Our target is a metal-binding protein from Rhodobacterales, and the sequence we use may be just one domain of it: MTKTIDHCILICATCKGTGDANRMRAALAARVSKRFALRAVECMAGCDRPISVGLQGPGKTQYLFGEIETEADIEAISVFAQQYLTNETGWSKASDRPKELRNKTLARLPAPRSEGKL

The site is mostly helical. One stretch of the target presents R23, A26, A27, A30 and R31, and another presents E71, I74, E75, S78, V79, Q82 and Q83, with loop residues such as M1 and T70 alongside.

The binder is a nanobody, and it starts out like this: EVQLVESGGGVVQPGGSLRLSCAASGFTSSKYYGYWYRQAAGIERELIASIYRSGITVYADSVKGRFTISRDNSENTMYLQMNSLRAEDTGLYYCVKREFSSPFSGDYLDVWGQGTLVTVSS

Predicted complex (target, then binder):
């Protein structure tokens, strides 16, 4: 049975180049649910604090984190991804997230609206 | 060679408790990600509990608040405490240990146990 891919993790390929982005993509893919598509993307305006990693889900708050570089950071993203997956709205307090991410949140954006509703 | 053996399964009434154990031979390290899966007849395996290398735990909604994953690295053993059991918890329970080849790597090896049966019936 094929699992539905309905979430996305975005990894900046601009800040440190496509090689580093692809390495991080592989590391995260091995640690997060198969419901996440992992994509290397162009700059998300986090290049002052590389590597930036975004998370998106249907009807959910979107997040952008920076300074994701160490195994502890990758683990923190992986733990947050699982929390995010099971959270209906995607919204959480900073204190509920892994501590490595508390000072690394670059942006938190409201859920995107359905197509045709702006 | 690393082998995992689950134990602690059995028959229990609804509302009861069981504690599953997952013992490993050949492991002396706490550098693994630990998982419990379950499988009811005719259904895909479901990941129900995870314990990350740091010790942080994450649960499927179906078991959150009722099940607790833990481990004792000095004994190379991982546990699943199962409380408030329900009929839908019936199934074969598997433990998995995942070790990555290095920090910041996507390369890993999984070791699976053979499973222990849990039956919740009145």
């Amino acid at each position: 049975m094929t699992k539905t891919i309905d979430h996305c993790i975005l990894i900046c390929a601009t800040c440190k180049g496509t090689g580093d982005a692809n390495r991080m993509r592989a590391a995260l893919a091995a640690r997060v649910s198969k419901r996440f598509a992992l994509r290397a993307v162009e700059c998300m305006a986090g290049c002052d604090r590389p590597i930036s990693v975004g998370l998106q889900g249907p009807g959910k708050t979107q997040y952008l984190f920076g300074e994701i570089e160490t195994e502890a950071d990758i683990e923190a993203i992986s733990v947050f991804a699982q929390q995010y997956l099971t959270n209906e709205t995607g919204w959480s307090k900073a204190s509920d997230r892994p501590k490595e991410l508390r000072n690394k949140t670059l942006a938190r954006l409201p859920a995107p609206r359905s197509e045709g509703k702006l | 060679e690393v082998q995992l053996v689950e134990s602690g399964g059995g028959v229990v009434q609804p509302g009861g408790s069981l504690r599953l154990s997952c013992a490993a031979s050949g492991f002396t390290s706490s550098k693994y990600y630990g998982y419990w899966y379950r499988q009811a007849a005719g259904i895909e395996r479901e990941l129900i509990a995870s314990i990350y290398r740091s010790g942080i735990t994450v649960y499927a909604d179906s078991v959150k608040g009722r099940f607790t994953i833990s481990r004792d690295n000095s004994e190379n053993t991982m546990y699943l405490q199962m409380n408030s059991l329900r009929a839908e918890d019936t199934g074969l329970y598997y433990c998995v240990k995942r070790e990555f080849s290095s920090p910041f790597s996507g390369d890993y090896l999984d070791v699976w146990g053979q499973g222990t049966l849990v039956t919740v019936s009145s």

We number sequentially along each chain, without an antibody scheme. The binder's CDR2 lies along the target from E71 to Q82, its CDR3 meets A30, R31, E71 and I74, and Y33 in CDR1 also reaches the target's R31. Every structure and binding call here comes from prediction, not measurement. We compare each variant with the best design so far, which we call the reference.

We begin with two mutations together, Y32N in CDR1 and F104Y in CDR3. Y32 has no consistent partner on the target, while F104 rests against the target's I74. The predicted call is that the pair greatly reduces binding. The variant cannot be placed reliably, so we have no new contacts to read. A hydroxyl may be unwelcome beside the nonpolar I74, or Y32 may support the binder's own loops, and we cannot separate the two. We keep the starting design.

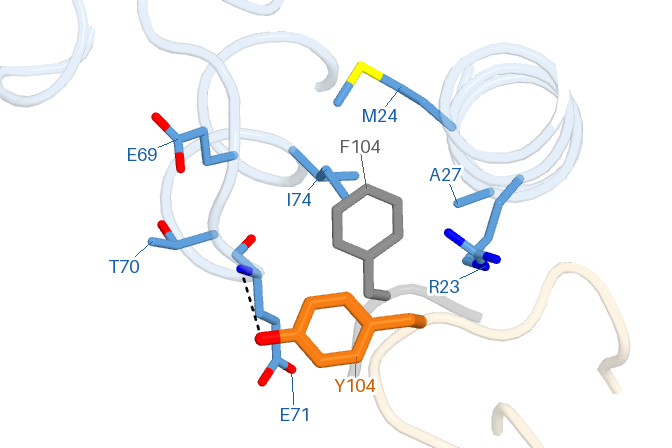
Here is F104Y near the target's T70, E71 and I74, with the old side chain gray, the new one orange and target residues blue. Only one of the repeated predictions is pictured each time, with dashes for its possible hydrogen bonds; some don't hold up in repeat predictions, and the text doesn't count them.

Next comes S54G, in CDR2. The serine hydrogen-bonds to the target's E75 through both its backbone and its side chain. The binder's predicted hold is neither tighter nor looser. Glycine keeps the backbone bond, and the binder's V58 picks up a contact with the target's Q83. The hydroxyl therefore looks dispensable, but a tie leaves the reference as it is.

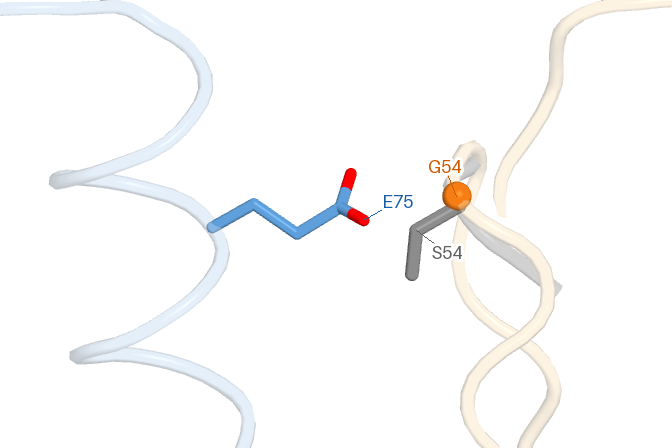
We see S54G beside the target's E75.

Now we pair Y52F in CDR2 with S101K in CDR3. Y52 lies across the target's E75, S78 and V79, and S101 makes no lasting contact. In the model, this pair seems not to matter for binding. Phenylalanine covers the same residues as tyrosine, and the lysine finds no steady partner, which suggests that the tyrosine's hydroxyl adds little. Neither mutation is kept.

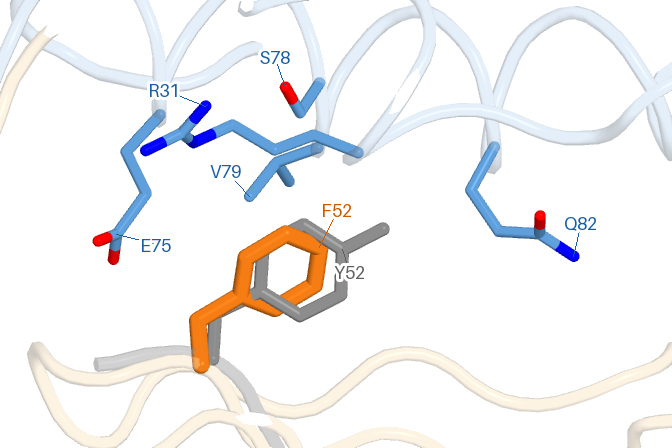
This is Y52F, with the target's E75, S78 and V79 around it.

Y52L swaps that same ring, which spans E75, S78 and V79, for a branched aliphatic side chain. Modeling suggests that the binder retains its affinity. Leucine touches only E75, so the ring's contacts with S78 and V79 appear to be worth less than we might assume from the structure. The reference keeps its tyrosine.

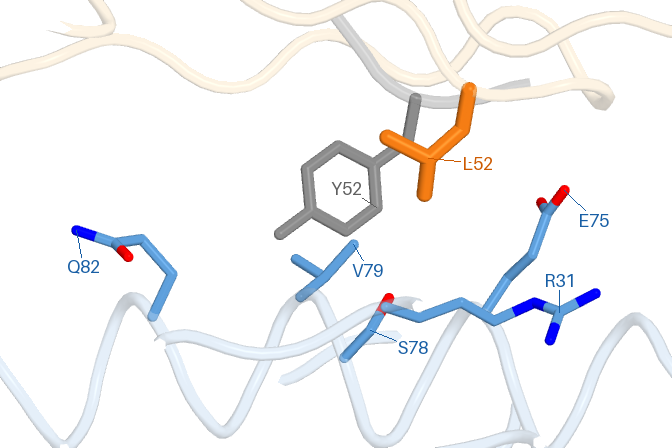
Y52L appears with the target's E75, S78, V79 and Q82.

Over in CDR3, F100 sits against the target's A30 and R31, and we make it an aspartate. Following F100D, the binder is predicted to bind far more weakly, and no dependable bound structure emerges. You might expect an acid to suit a nearby arginine. But alanine's methyl group and arginine's long side chain also offer a surface for a ring, and a short, charged group probably cannot replace that packing. We discard it.

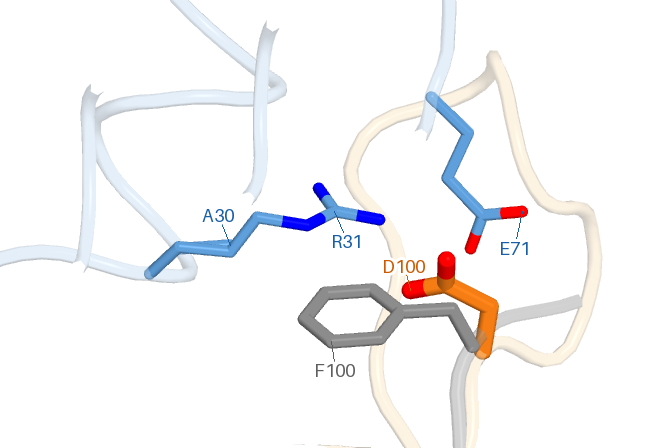
F100D is laid onto the earlier design's pose, near the target's A30, R31 and E71.

In the same loop, G106 just grazes the target's A26, A27 and A30. If we introduce G106L, binding is expected to weaken sharply. The prediction does not settle on a complex. Perhaps a branched side chain fits poorly so close to the helix, though we have no contacts to confirm that. Glycine stays.

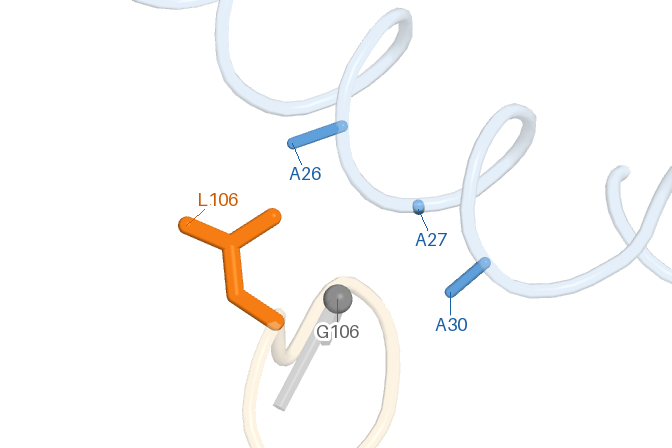
We see G106L opposite the target's A26, A27 and A30.

Its neighbor S105 makes a backbone hydrogen bond to the target's R31, and here we look at S105W. The predicted call is a large reduction in binding. Again we get no trustworthy placement. Tryptophan has the same backbone groups as serine, so the likely trouble is its bulky ring, which could push the loop away from R31. The reference is unchanged.

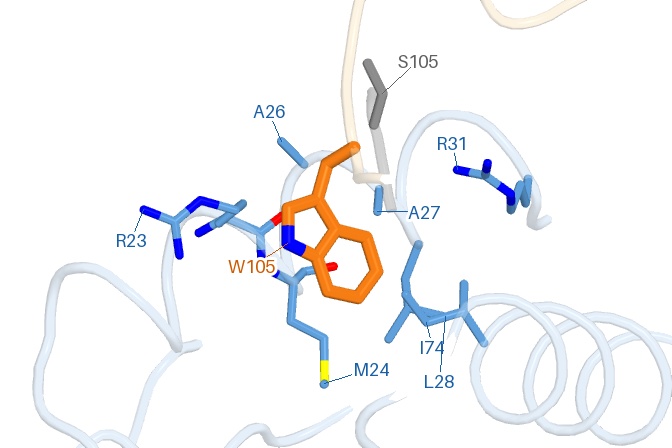
S105W is overlaid on the earlier design's pose, among target residues including R23, A27 and R31.

Back in CDR2, we combine R53S with S54G. R53 forms a salt bridge with the target's E71, and S54 hydrogen-bonds to E75. The effect on the binder's computed hold is that it gets tighter. S53 now bonds to E75 through backbone and side chain, G54 keeps its backbone bond, and the binder's V58 gains the target's Q83. Since S54G alone makes no difference, R53S is the likely contributor, possibly helped by the glycine. Small residues may let this turn settle around the E75 carboxylate. Both mutations go into our new reference.

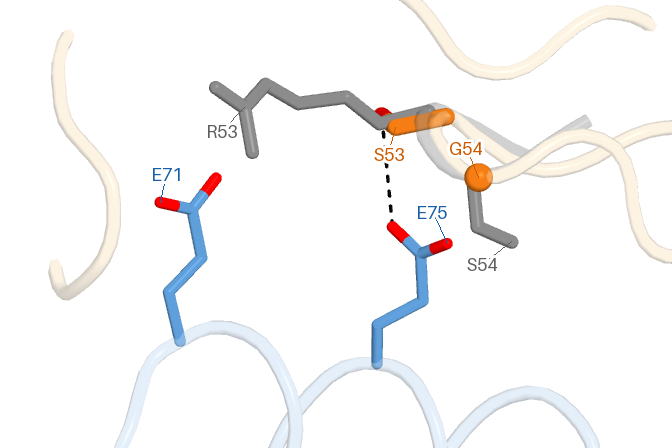
R53S and S54G appear together with the target's E71 and E75.

On that background we try G106W, at the glycine that skims the target's A26, A27 and A30. In the model, this seems to hurt binding badly. The tryptophan does lean on A26, so an added contact need not be a gain. Making room for a rigid ring probably disturbs the rest of CDR3, and we leave this mutation behind.

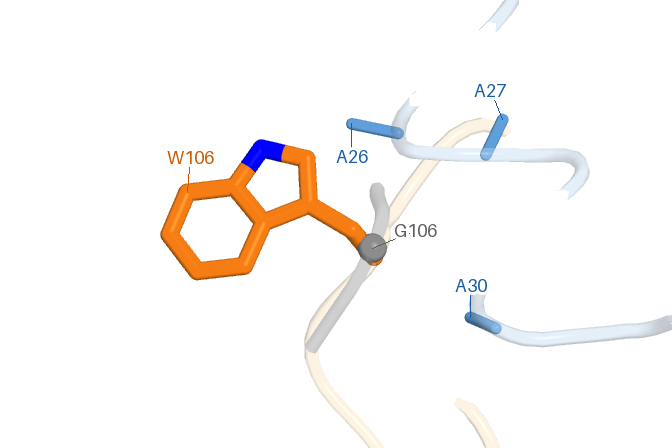
Here is G106W with the target's A26, A27 and A30.

F100E replaces the ring lying on the target's A30 and R31 with an acid one carbon longer than aspartate. Modeling suggests that the binder loses a great deal of affinity, and it yields no convincing arrangement of the two proteins. The extra reach is no remedy, which fits the idea that this spot needs nonpolar packing. We keep F100.

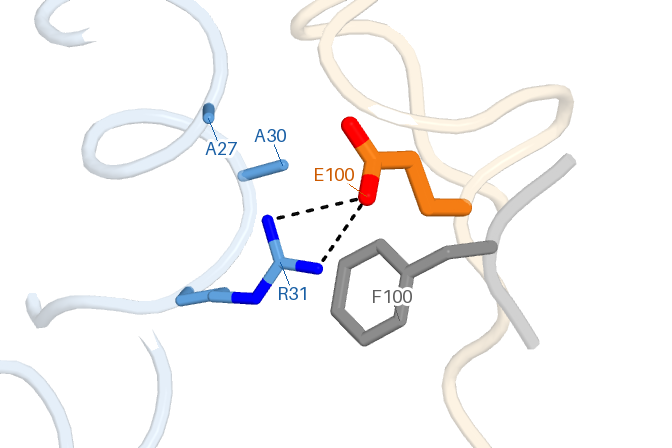
We see F100E near the target's A27, A30 and R31.

Then there is F100Y, which adds a hydroxyl to the ring contacting A30 and R31. Following this mutation, the binder is predicted to bind much more weakly. Its position on the target becomes uncertain, so being aromatic is evidently not enough. The hydroxyl may lack room or a hydrogen-bonding partner. Together with the two acids, this suggests a close, nonpolar fit for phenylalanine, which we retain.

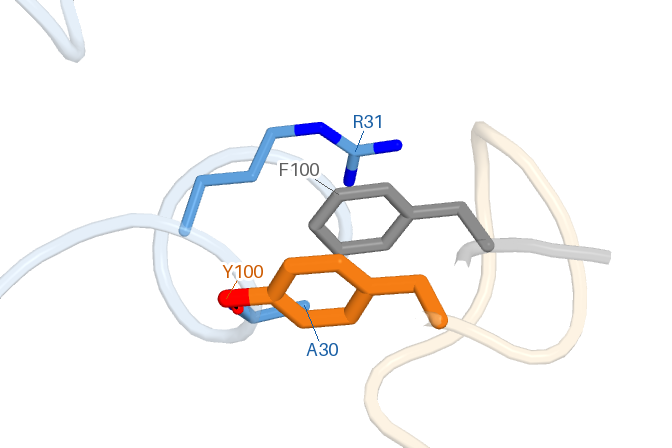
This is F100Y beside the target's A30 and R31.

A little further along CDR3, S102 only brushes the target's R31. If we introduce S102G, binding is expected to improve. The glycine's contact with R31 is just as marginal, so contacts do not explain the gain. One possibility is that glycine permits a backbone shape that seats its neighbors more comfortably. S102G joins R53S and S54G in the reference.

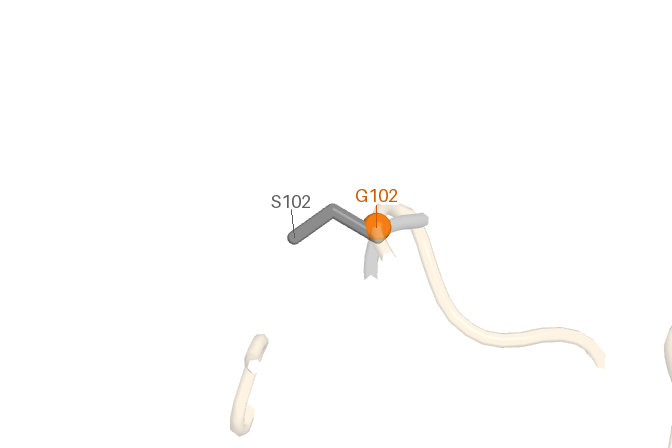
S102G is shown alone, with no target residue close enough to draw.

Now consider I56S in CDR2, where the isoleucine meets the target's V79. The predicted call is that it enhances binding. Serine still touches V79, and no new bond accounts for the result. Isoleucine may simply be bulkier than this spot needs, with serine allowing an easier approach to the helix. We carry I56S forward as well.

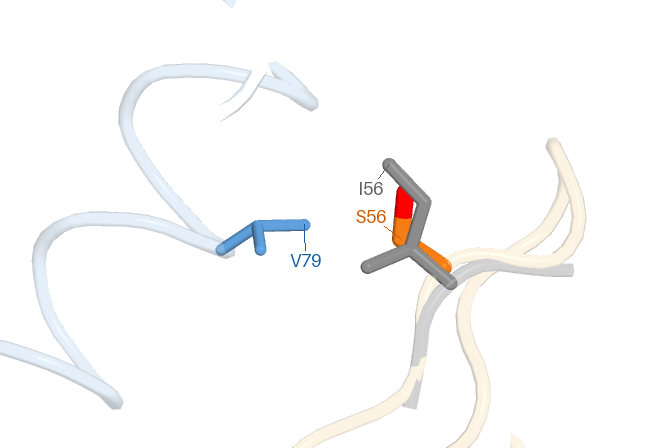
Here is I56S next to the target's V79.

In the current reference, the binder's K31, in CDR1, forms a salt bridge with the target's E71. The change is K31H, and the modeled hold is about as tight as before. Histidine makes a hydrogen bond to E71 instead, so a polar partner appears to serve as well as a fully charged one. We stay with lysine.

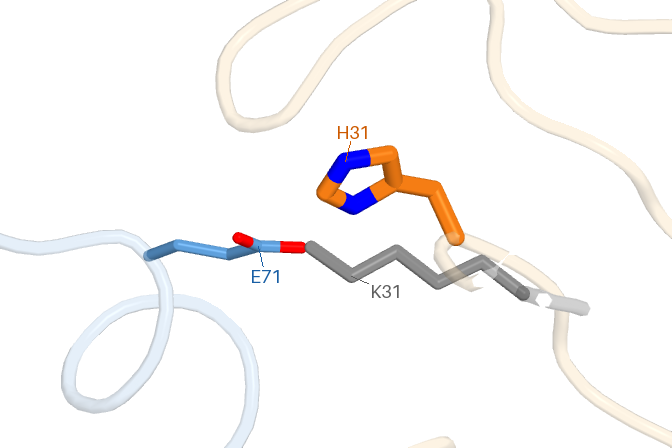
We see the binder's K31H with the target's E71.

S53R puts the original arginine back into CDR2, where the serine at this stage holds the target's E75 through a backbone hydrogen bond. By the prediction, this seems to hurt binding severely. Arginine keeps that backbone bond, lies against E71 and forms a salt bridge with it, and the binder's Y33 gains a hydrogen bond to the target's R31. But the binder's K31 loses its own salt bridge to E71. The two positive side chains plausibly compete for one carboxylate, and arginine may also crowd the turn. This variant isolates position 53 and supports keeping serine there.

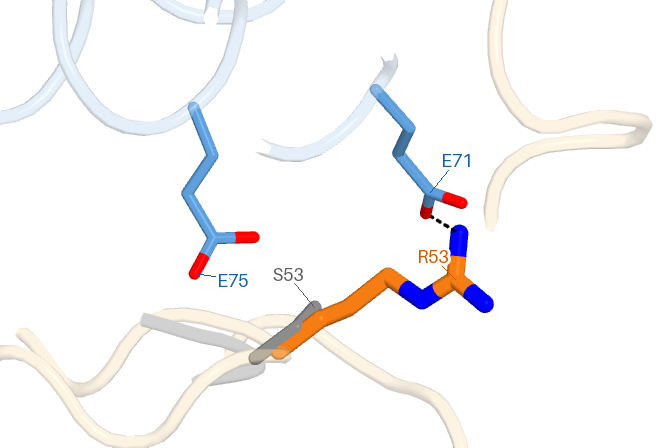
S53R appears with the target's E71 and E75.

We return to G106, in glancing contact with the target's A26, A27 and A30, and try G106K. Modeling suggests that the binder's affinity is preserved. Lysine rests on A26, so glycine is not strictly required. A flexible, unbranched chain may escape toward solvent where leucine and tryptophan cannot. The reference has also changed since those variants, notably by S102G in this loop, and that could contribute. With no gain, we keep glycine.

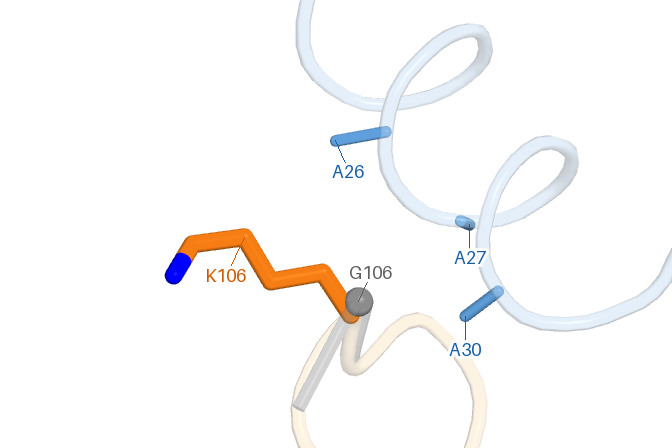
This is G106K near the target's A26, A27 and A30.

Next door, S105E puts an acid at the position whose backbone bonds to the target's R31. Following this mutation, the binder is predicted to bind about as strongly as before. The backbone bond survives, and glutamate adds a salt bridge to the target's R23. That bridge may only repay the cost of taking water away from the charges. Unlike tryptophan, glutamate seems to fit without displacing the loop, but we do not adopt it.

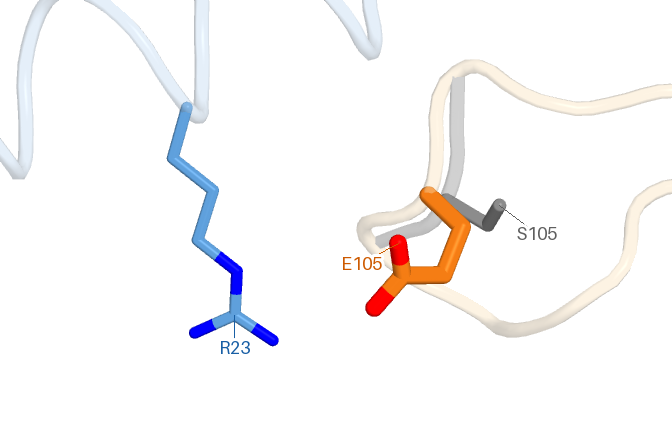
Here is S105E with the target's R23.

At the end of CDR2, V58 nestles against the target's Q82 and Q83. If we introduce V58S, binding is expected to weaken. Serine holds on to Q82 but loses Q83, so valine's branched, nonpolar shape probably helps it span both glutamines. Shrinking to serine thus has opposite predicted effects at positions 56 and 58, and V58 stays.

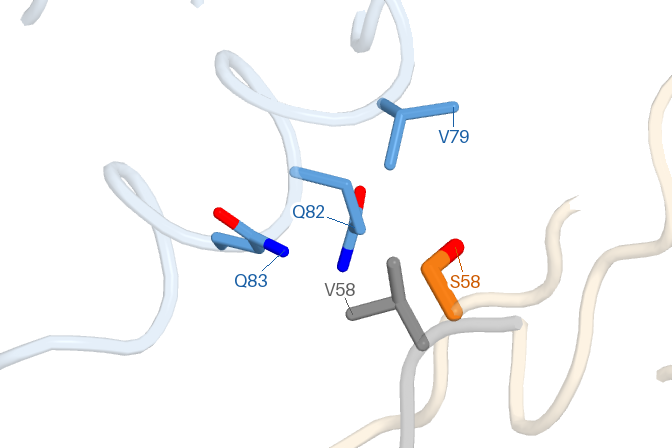
We see V58S with the target's V79, Q82 and Q83.

In CDR3, P103 lies against the target's E71 and makes a backbone hydrogen bond to its R31. For P103R, the predicted call is greatly reduced binding. Arginine still touches E71 and adds a salt bridge to it, but the backbone bond to R31 is gone. Proline probably holds the loop in the shape that bond requires, and a new charge pair does not make up for it. We keep the proline.

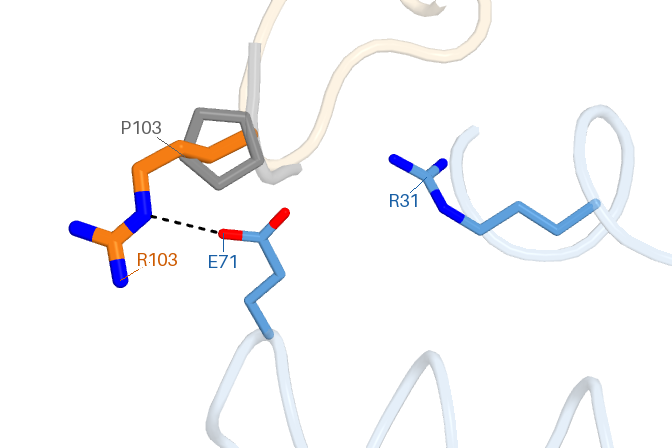
P103R appears with the target's R31 and E71.

Our best design therefore carries R53S, S54G, I56S and S102G. It is predicted to bind far better than the starting nanobody, and its interface is modeled with confidence. Here is its sequence: EVQLVESGGGVVQPGGSLRLSCAASGFTSSKYYGYWYRQAAGIERELIASIYSGGSTVYADSVKGRFTISRDNSENTMYLQMNSLRAEDTGLYYCVKREFSGPFSGDYLDVWGQGTLVTVSS

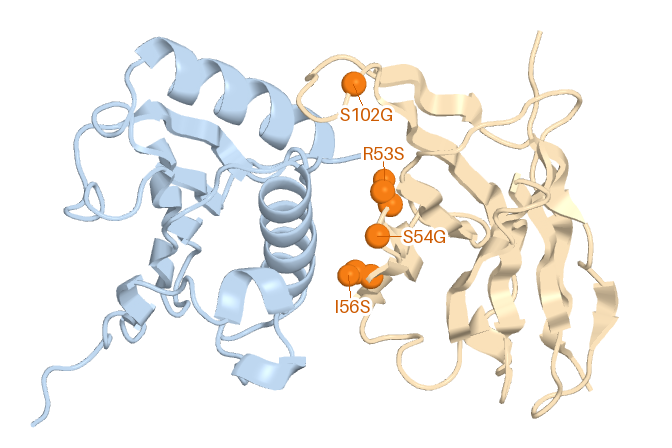
This is the whole final complex, with the target pale blue, the binder pale orange and the side chains that differ from the start as orange spheres.

So what does this target want from a binder? Around its A30 and R31, the predictions favor a CDR3 with phenylalanine at 100, glycine at 102 and proline at 103, and with the backbone at 103 and 105 bonded to R31. The binder's R98 and Y108 also contact A30, though we never vary them. F104 covers the target's T70, E71 and I74, and since we change it only as part of a pair, its own importance remains open.

Along the other helix, the predictions favor small residues at binder positions 53 and 54 that offer their backbone to E75, a serine at 56 beside V79, and a valine at 58 reaching Q82 and Q83. Position 52 accepts tyrosine, phenylalanine or leucine, and either lysine or histidine at binder position 31 can partner the target's E71.

They argue against acids or tyrosine at 100, tryptophan at 105, leucine or tryptophan at 106, serine at 58, and arginine at 53 or 103. None of the mutations that bring their own salt bridge improves predicted binding. In these models, the target favors loops that fit its helices and present their backbone to R31 and E75.